# Mutating a minibinder against a bacterial abasic site processing protein

The binder covers a loop-rich surface of a bacterial abasic site processing protein. This surface includes the target's N terminus, several basic side chains and exposed hydrophobic groups. The 83-residue binder meets it with helix 1, a long loop and the beginning of helix 4.

Target sequence: MCGRYSLGVSPEDLQDFFDLDRIPDSVPRYNIAPSTPVVAIRAIAGLRRADPLRWGLIPHWAKEARSGYSMINARAETVAIKPAFRDAFRRRRCLIPADGFYEWQARPGSRVKQPYFISRADGAPLAMAGLWERWRDPSGDVIESCAVIVTSANPLLRPIHDRMPVLLDPEQFEAWLDPSNGDTESLQGLLRPYPAEYLKAEPVSRSVNDPRHDDAALRDPQSDSESE

Starting binder: DKEEMMKEYFKYLLFLYGKDADKAEEILEESPEIKEKFREAFDKLKEKNKDEPNADVLNVEDIDDETQDELAELVKKWIKKNQ

A model of the two together, with the target as the first chain:
Amino acid sequence: MCGRYSLGVSPEDLQDFFDLDRIPDSVPRYNIAPSTPVVAIRAIAGLRRADPLRWGLIPHWAKEARSGYSMINARAETVAIKPAFRDAFRRRRCLIPADGFYEWQARPGSRVKQPYFISRADGAPLAMAGLWERWRDPSGDVIESCAVIVTSANPLLRPIHDRMPVLLDPEQFEAWLDPSNGDTESLQGLLRPYPAEYLKAEPVSRSVNDPRHDDAALRDPQSDSESE
Amino acid sequence: DKEEMMKEYFKYLLFLYGKDADKAEEILEESPEIKEKFREAFDKLKEKNKDEPNADVLNVEDIDDETQDELAELVKKWIKKNQ
């Protein structure tokens, strides 16, 4: 699963990169985990808006929002047909910004996995493709939630993990975010592994394993001998 | 809790295929072969996630497609038999 990431990008840089209608009310977080509010970008009335959404999608038809029932990822291969995701794929797409994401490499014969931080080689923000839902509980309270769309690993990620988030480029944001865009064939075509040559993967300290650790140094590369 | 996540996924499949999920636990207790197949799928998922820092978060989309289809067919077969 893709279940940890970093958003160290300043609110001003988020506004500039994503062309948001205003500076978002966000703070840097370097170890973002599921079941927490996360920054999600949606097109609302033709404007791009960043709002906090719970990471862990609750289908609008669900009877309960149970904490043990979590849909943090949606598979690109089936997102258009799975009942939990197909309506959101057609009408409720979002972008989930990051400066990078973490994946853990399993090693044969070892209980210890090596975390890697994956980011753009040029230092620009990532834009993870996401889906969102609005769910109303029986008491009338509203929960807005999201899932990250995941695809097969590119050649950079393949030695580390078999899945990766779908990453979009700025020229794709308008078509992806437009809730009236019903060209599902074209949208499905965006859900491909991002080219490996634009990414880097660096081993990081296992301090990231504890989600309570939240400092910029979690992203710092380690030497190969230290990561072993 | 793995057992609770298993029960919630069974409730989800019952709802998806047109049954009231209120009786899900009762159905599982009365259907040991269904319960065992769901338990096997979640045991495998938990084993895959052991030593992950998010080990308490089980994502049902990480269950392989063949197993997801098998579980869905078990639920559909039960519903058809009990209509």

All structures and binding outcomes here are computed, not measured, and may be mistaken. Each trial mutates the baseline, the best binder so far.

## Trial 1: N to D at position 54, N to H at 59, D to S at 62

Binder N54 hydrogen bonds to target G3 and R4, N59 bonds to target N73, and D62 touches target M1. The mutations are predicted to be damaging. No reliable pose emerges, possibly because the loop needs its amide hydrogen bond donors.

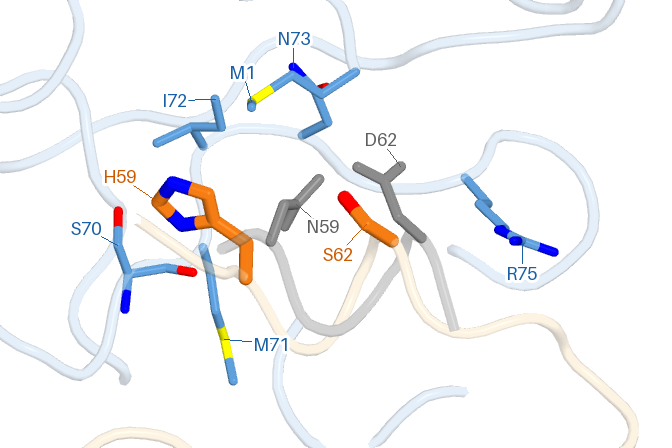
N to H at position 59 and D to S at 62, overlaid on the baseline near target M1, I72 and N73, with old side chains gray, new ones orange and target residues blue. These views use one predicted model apiece and draw its polar contacts as dashes; the text goes by what most predictions agree on, which may be fewer bonds.

## Trial 2: E to M at position 61, I to E at 63

Binder E61 forms a salt bridge with target K82 and bonds to the backbone of target R75, a residue that I63 grazes. The modelled interaction gets weaker. The pose is uncertain, but losing the salt bridge may contribute.

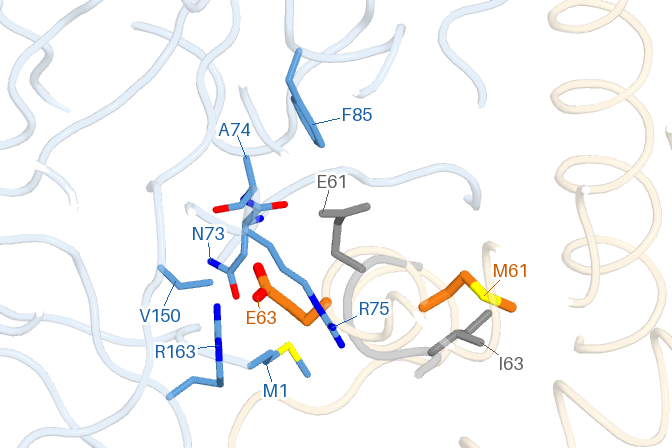
E to M at position 61 and I to E at 63, overlaid near target R75 and F85.

## Trial 3: Y to F at position 12, N to S at 59

Binder Y12 rests against target W61, while N59 contacts target I72 and N73. This pair is computed to be unfavorable, with no dependable pose. Either the missing hydroxyl or serine's shorter reach could be responsible.

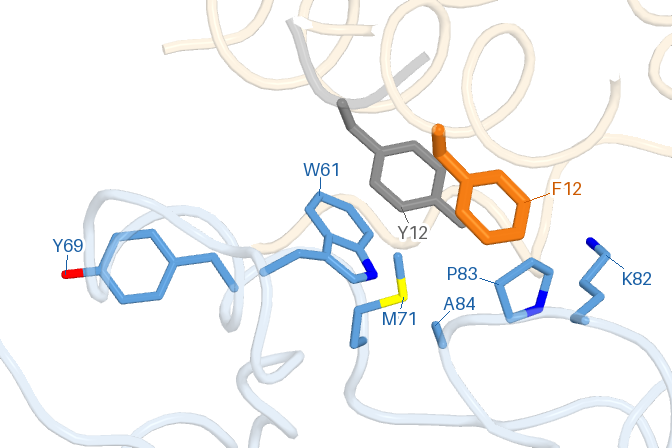
Y to F at position 12, near target W61 and M71.

## Trial 4: M to A at position 5, E to S at 8

Binder M5 has no consistent partner, and E8 lies near the similarly charged target E64. The variant is predicted to bind much more tightly and becomes the baseline.

A5 now fits against target G68 and Y69, while S8 touches target Y69 and bonds to the backbone of target S67. Elsewhere, binder Y9 meets target Y69, K11 pairs with target E64, and L58 shares a backbone hydrogen bond with target S70. Smaller side chains and less repulsion probably let this target loop settle against helix 1, though neither mutation can be credited alone.

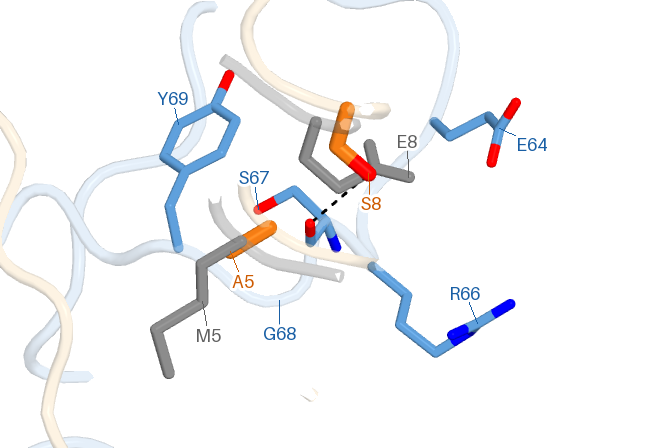
M to A at position 5 and E to S at 8, near target E64, S67, G68 and Y69.

## Trial 5: S to F at position 8, K to R at 11, E to W at 61

Binder S8 contacts target S67 and Y69, while K11 and E61 form salt bridges with target E64 and K82, respectively. The mutations are expected to hurt greatly. No convincing pose results, perhaps because bulky rings replace two polar contacts.

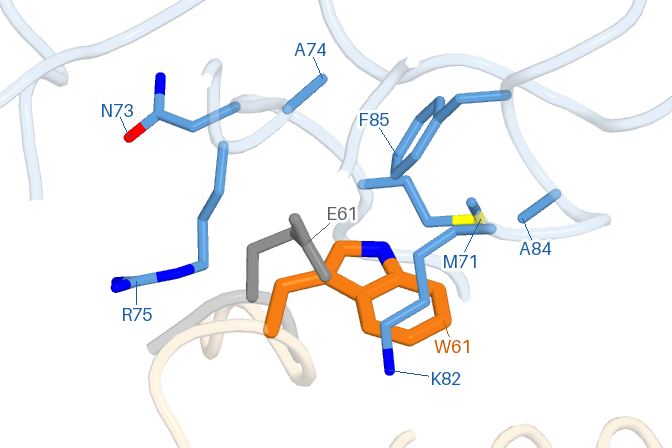
E to W at position 61, near target R75, K82 and F85.

## Trial 6: Y to M at position 12, E to W at 61

Binder Y12 touches target W61 and M71, and E61 sits among target N73, A74, R75, K82 and F85. The modelled interaction gets much weaker. M12 retains only target W61, and the new tryptophan finds packing partners but cannot form the salt bridge. Neighboring binder N59 and V60 also lose contacts, suggesting a disturbed loop.

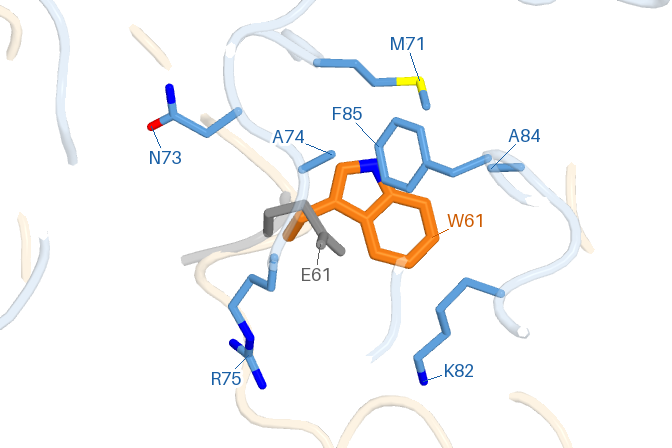
E to W at position 61, near target M71, K82 and A84.

## Trial 7: E to K at position 4, F to P at 15, E to K at 66

Binder E4 pairs with target R66 and touches G68, F15 lies against target W61, and E66 has no regular partner. The combination is predicted to be advantageous and becomes the baseline.

K4 only brushes target R66 and G68, and neither P15 nor K66 steadily engages the target. The contacts do not explain the gain, especially as proline usually strains a helix.

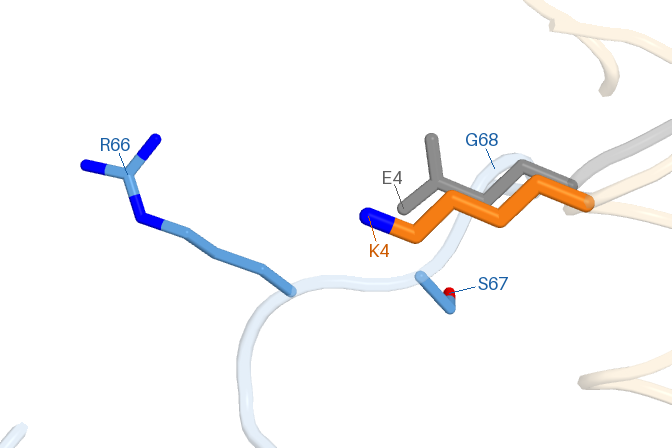
E to K at position 4, near target R66, S67 and G68.

## Trial 8: D to S at position 1, M to A at 6, A to G at 24

These residues, at the binder's N terminus and in helices 1 and 2, make no lasting target contacts. The change is computed to be strongly unfavorable. Their replacements make none either, yet binder A5, S8 and L16 lose some packing. An indirect effect on the fold is plausible, since glycine tends to destabilize helices.

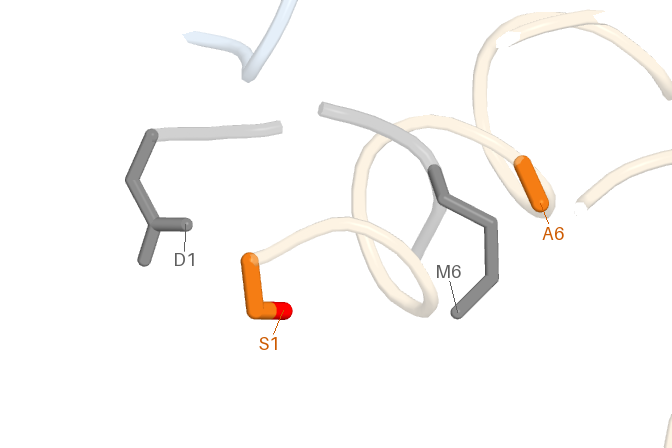
D to S at position 1 and M to A at 6, with no target residue nearby.

## Trial 9: L to F at position 13, K to Y at 19, T to V at 67

Binder L13 in helix 1, K19 in a loop and T67 in helix 4 all lack regular target partners. Binding is predicted to be much weaker. Y19 grazes target W61, the pose shifts, and binder K11 approaches the like charge of target R66. Lost packing at binder A5 and S8 may account for the cost.

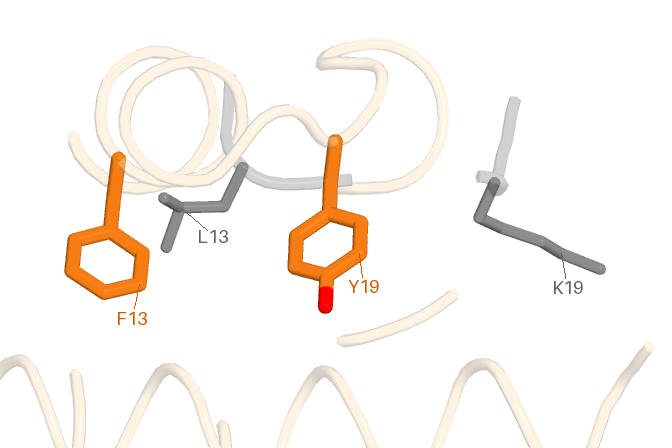
L to F at position 13 and K to Y at 19, overlaid in the new pose.

## Trial 10: Y to L at position 12, V to M at 57

Binder Y12 contacts target W61, M71 and A84, bonding to the A84 backbone. V57 nestles among target M1, P34 and I72. The pair is predicted to be severely damaging. In a shifted pose, L12 touches only target S67 and M57 only target P34, suggesting that shape matters beyond hydrophobicity.

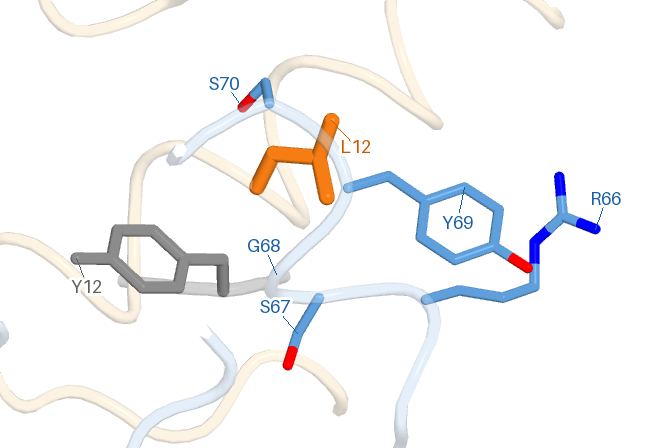
Y to L at position 12, overlaid in the new pose near target S67 and Y69.

## Trial 11: L to F at position 13, D to E at 43

Neither binder L13 nor D43, in helix 3, consistently touches the target. The result is computed to be highly unfavorable. The replacements stay out of contact, but binder A5 and S8 lose packing. Both F13 variants share this loss, so the larger ring may displace helix 1.

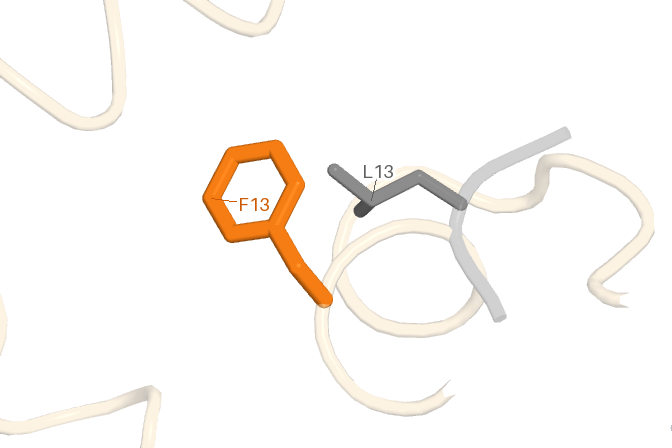
L to F at position 13, overlaid with no target residue nearby.

## Trial 12: K to V at position 2, T to V at 67, D to E at 69

Binder K2 in helix 1 and T67 and D69 in helix 4 have no persistent target contacts. These mutations are expected to hurt substantially. The variant cannot be placed reliably, and the contacts offer no explanation.

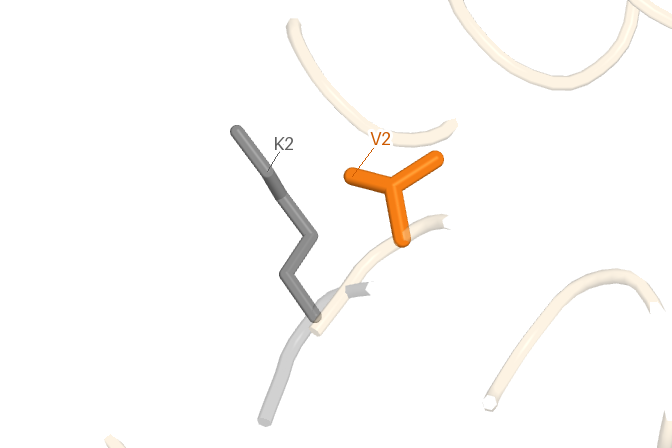
K to V at position 2, with no target residue nearby.

## Trial 13: D to N at position 1, N to F at 59

Binder D1 lacks a steady partner, whereas N59 hydrogen bonds to target N73 and the I72 backbone. The variant is predicted to bind far more weakly. Its pose is unresolved, plausibly because phenylalanine adds bulk and cannot form side-chain hydrogen bonds.

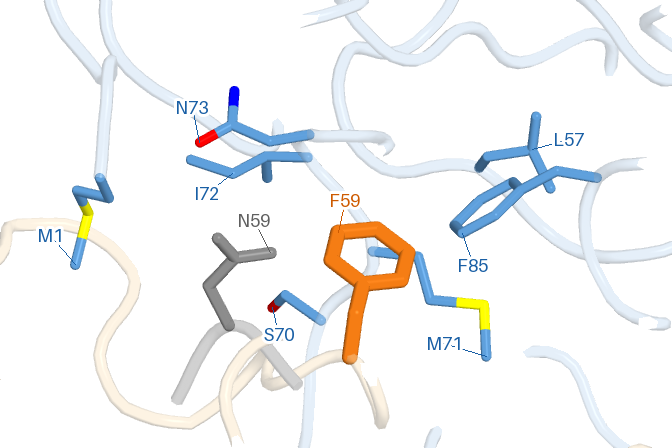
N to F at position 59, overlaid on the baseline near target I72 and N73.

## Trial 14: Y to M at position 9, N to E at 59, I to M at 63

Binder Y9 touches target Y69, N59 engages target I72 and N73, and I63 has no stable partner. The modelled interaction becomes far weaker. M9 keeps its contact, and E59 keeps target I72 but loses the N73 bond. That loss may contribute, alongside reduced packing at binder A5 and S8.

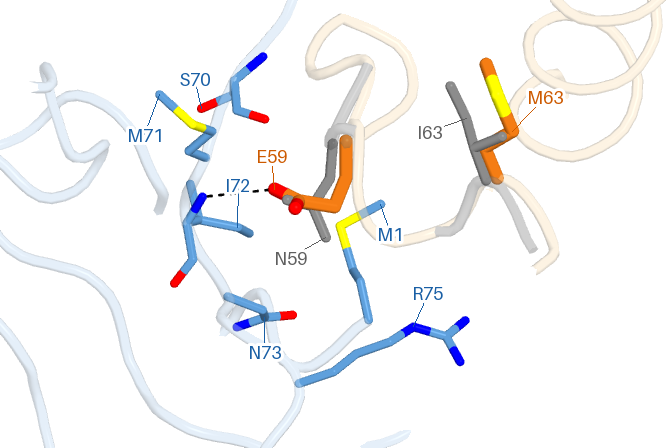
N to E at position 59 and I to M at 63, near target I72, N73 and R75.

## Trial 15: P to L at position 53, N to D at 54, L to I at 58

Binder P53 rests on target W104 and N209, N54 bonds to target G3 and R4, and L58 bonds to target S70. The set is predicted to be very damaging. I58 preserves the backbone bond, but L53 moves to target M1 and P34, and D54 disengages. Losing proline's rigidity and asparagine's amide may reshape the loop.

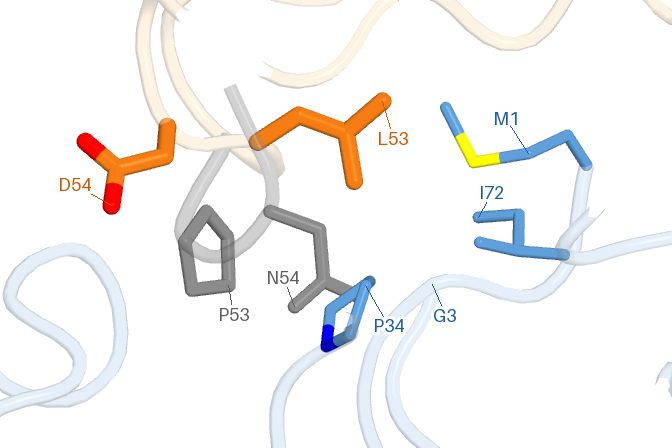
P to L at position 53 and N to D at 54, overlaid near target M1, G3 and P34.

## Trial 16: K to Y at position 19, K to E at 46

Neither binder K19 nor K46, in helix 3, maintains a target contact. The pair is computed to be strongly unfavorable. Y19 skims target W61 while binder A5 and S8 lose packing, as in trial 9, suggesting that helix 1 sits differently.

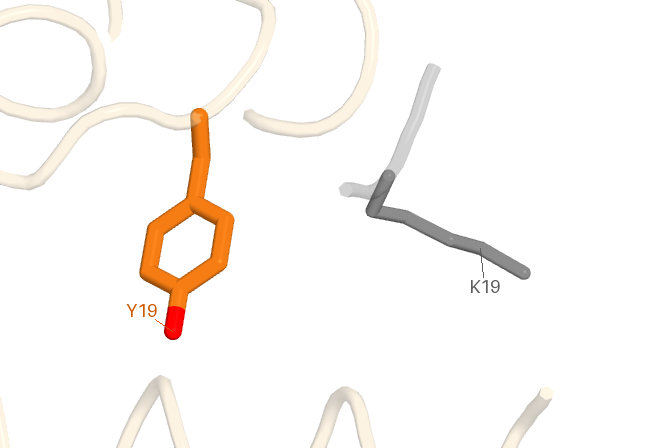
K to Y at position 19, overlaid in the new pose.

## The resulting binder

The best design comes from trial 7 and is predicted to bind much more tightly than the start. It carries E to K at position 4, M to A at 5, E to S at 8, F to P at 15 and E to K at 66.

Final binder: DKEKAMKSYFKYLLPLYGKDADKAEEILEESPEIKEKFREAFDKLKEKNKDEPNADVLNVEDIDDKTQDELAELVKKWIKKNQ

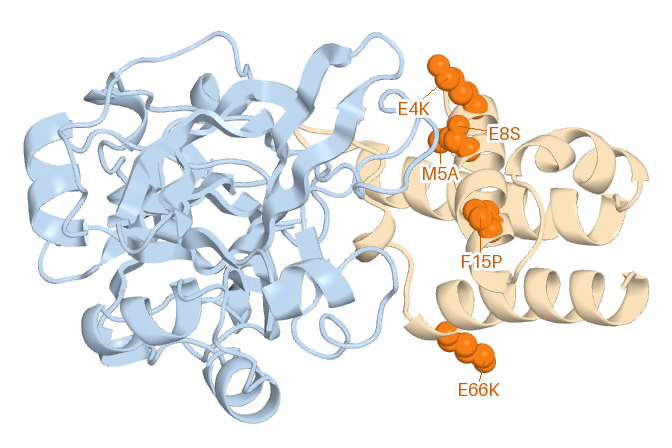
The final complex, with the target pale blue, the binder pale orange and mutated side chains as orange spheres.

## What the target wants

On binder helix 1, the predictions favor small, uncharged A5 and S8 against target residues 67–69. They also favor Y12, whose ring and hydroxyl suit the site around target W61, M71 and A84.

In the binder loop, they favor rigid P53, compact hydrophobic V57, hydrogen bonding amides at 54 and 59, and acidic E61 facing target K82. Binder D65 and Q68 add polar contacts to this basic patch, although neither is varied.

The predictions disfavor a negative charge beside target E64, bulky aromatics at binder positions 8, 59 and 61, and remote mutations that loosen the packing of A5 and S8. Because every trial combines mutations, each single-position preference remains an inference.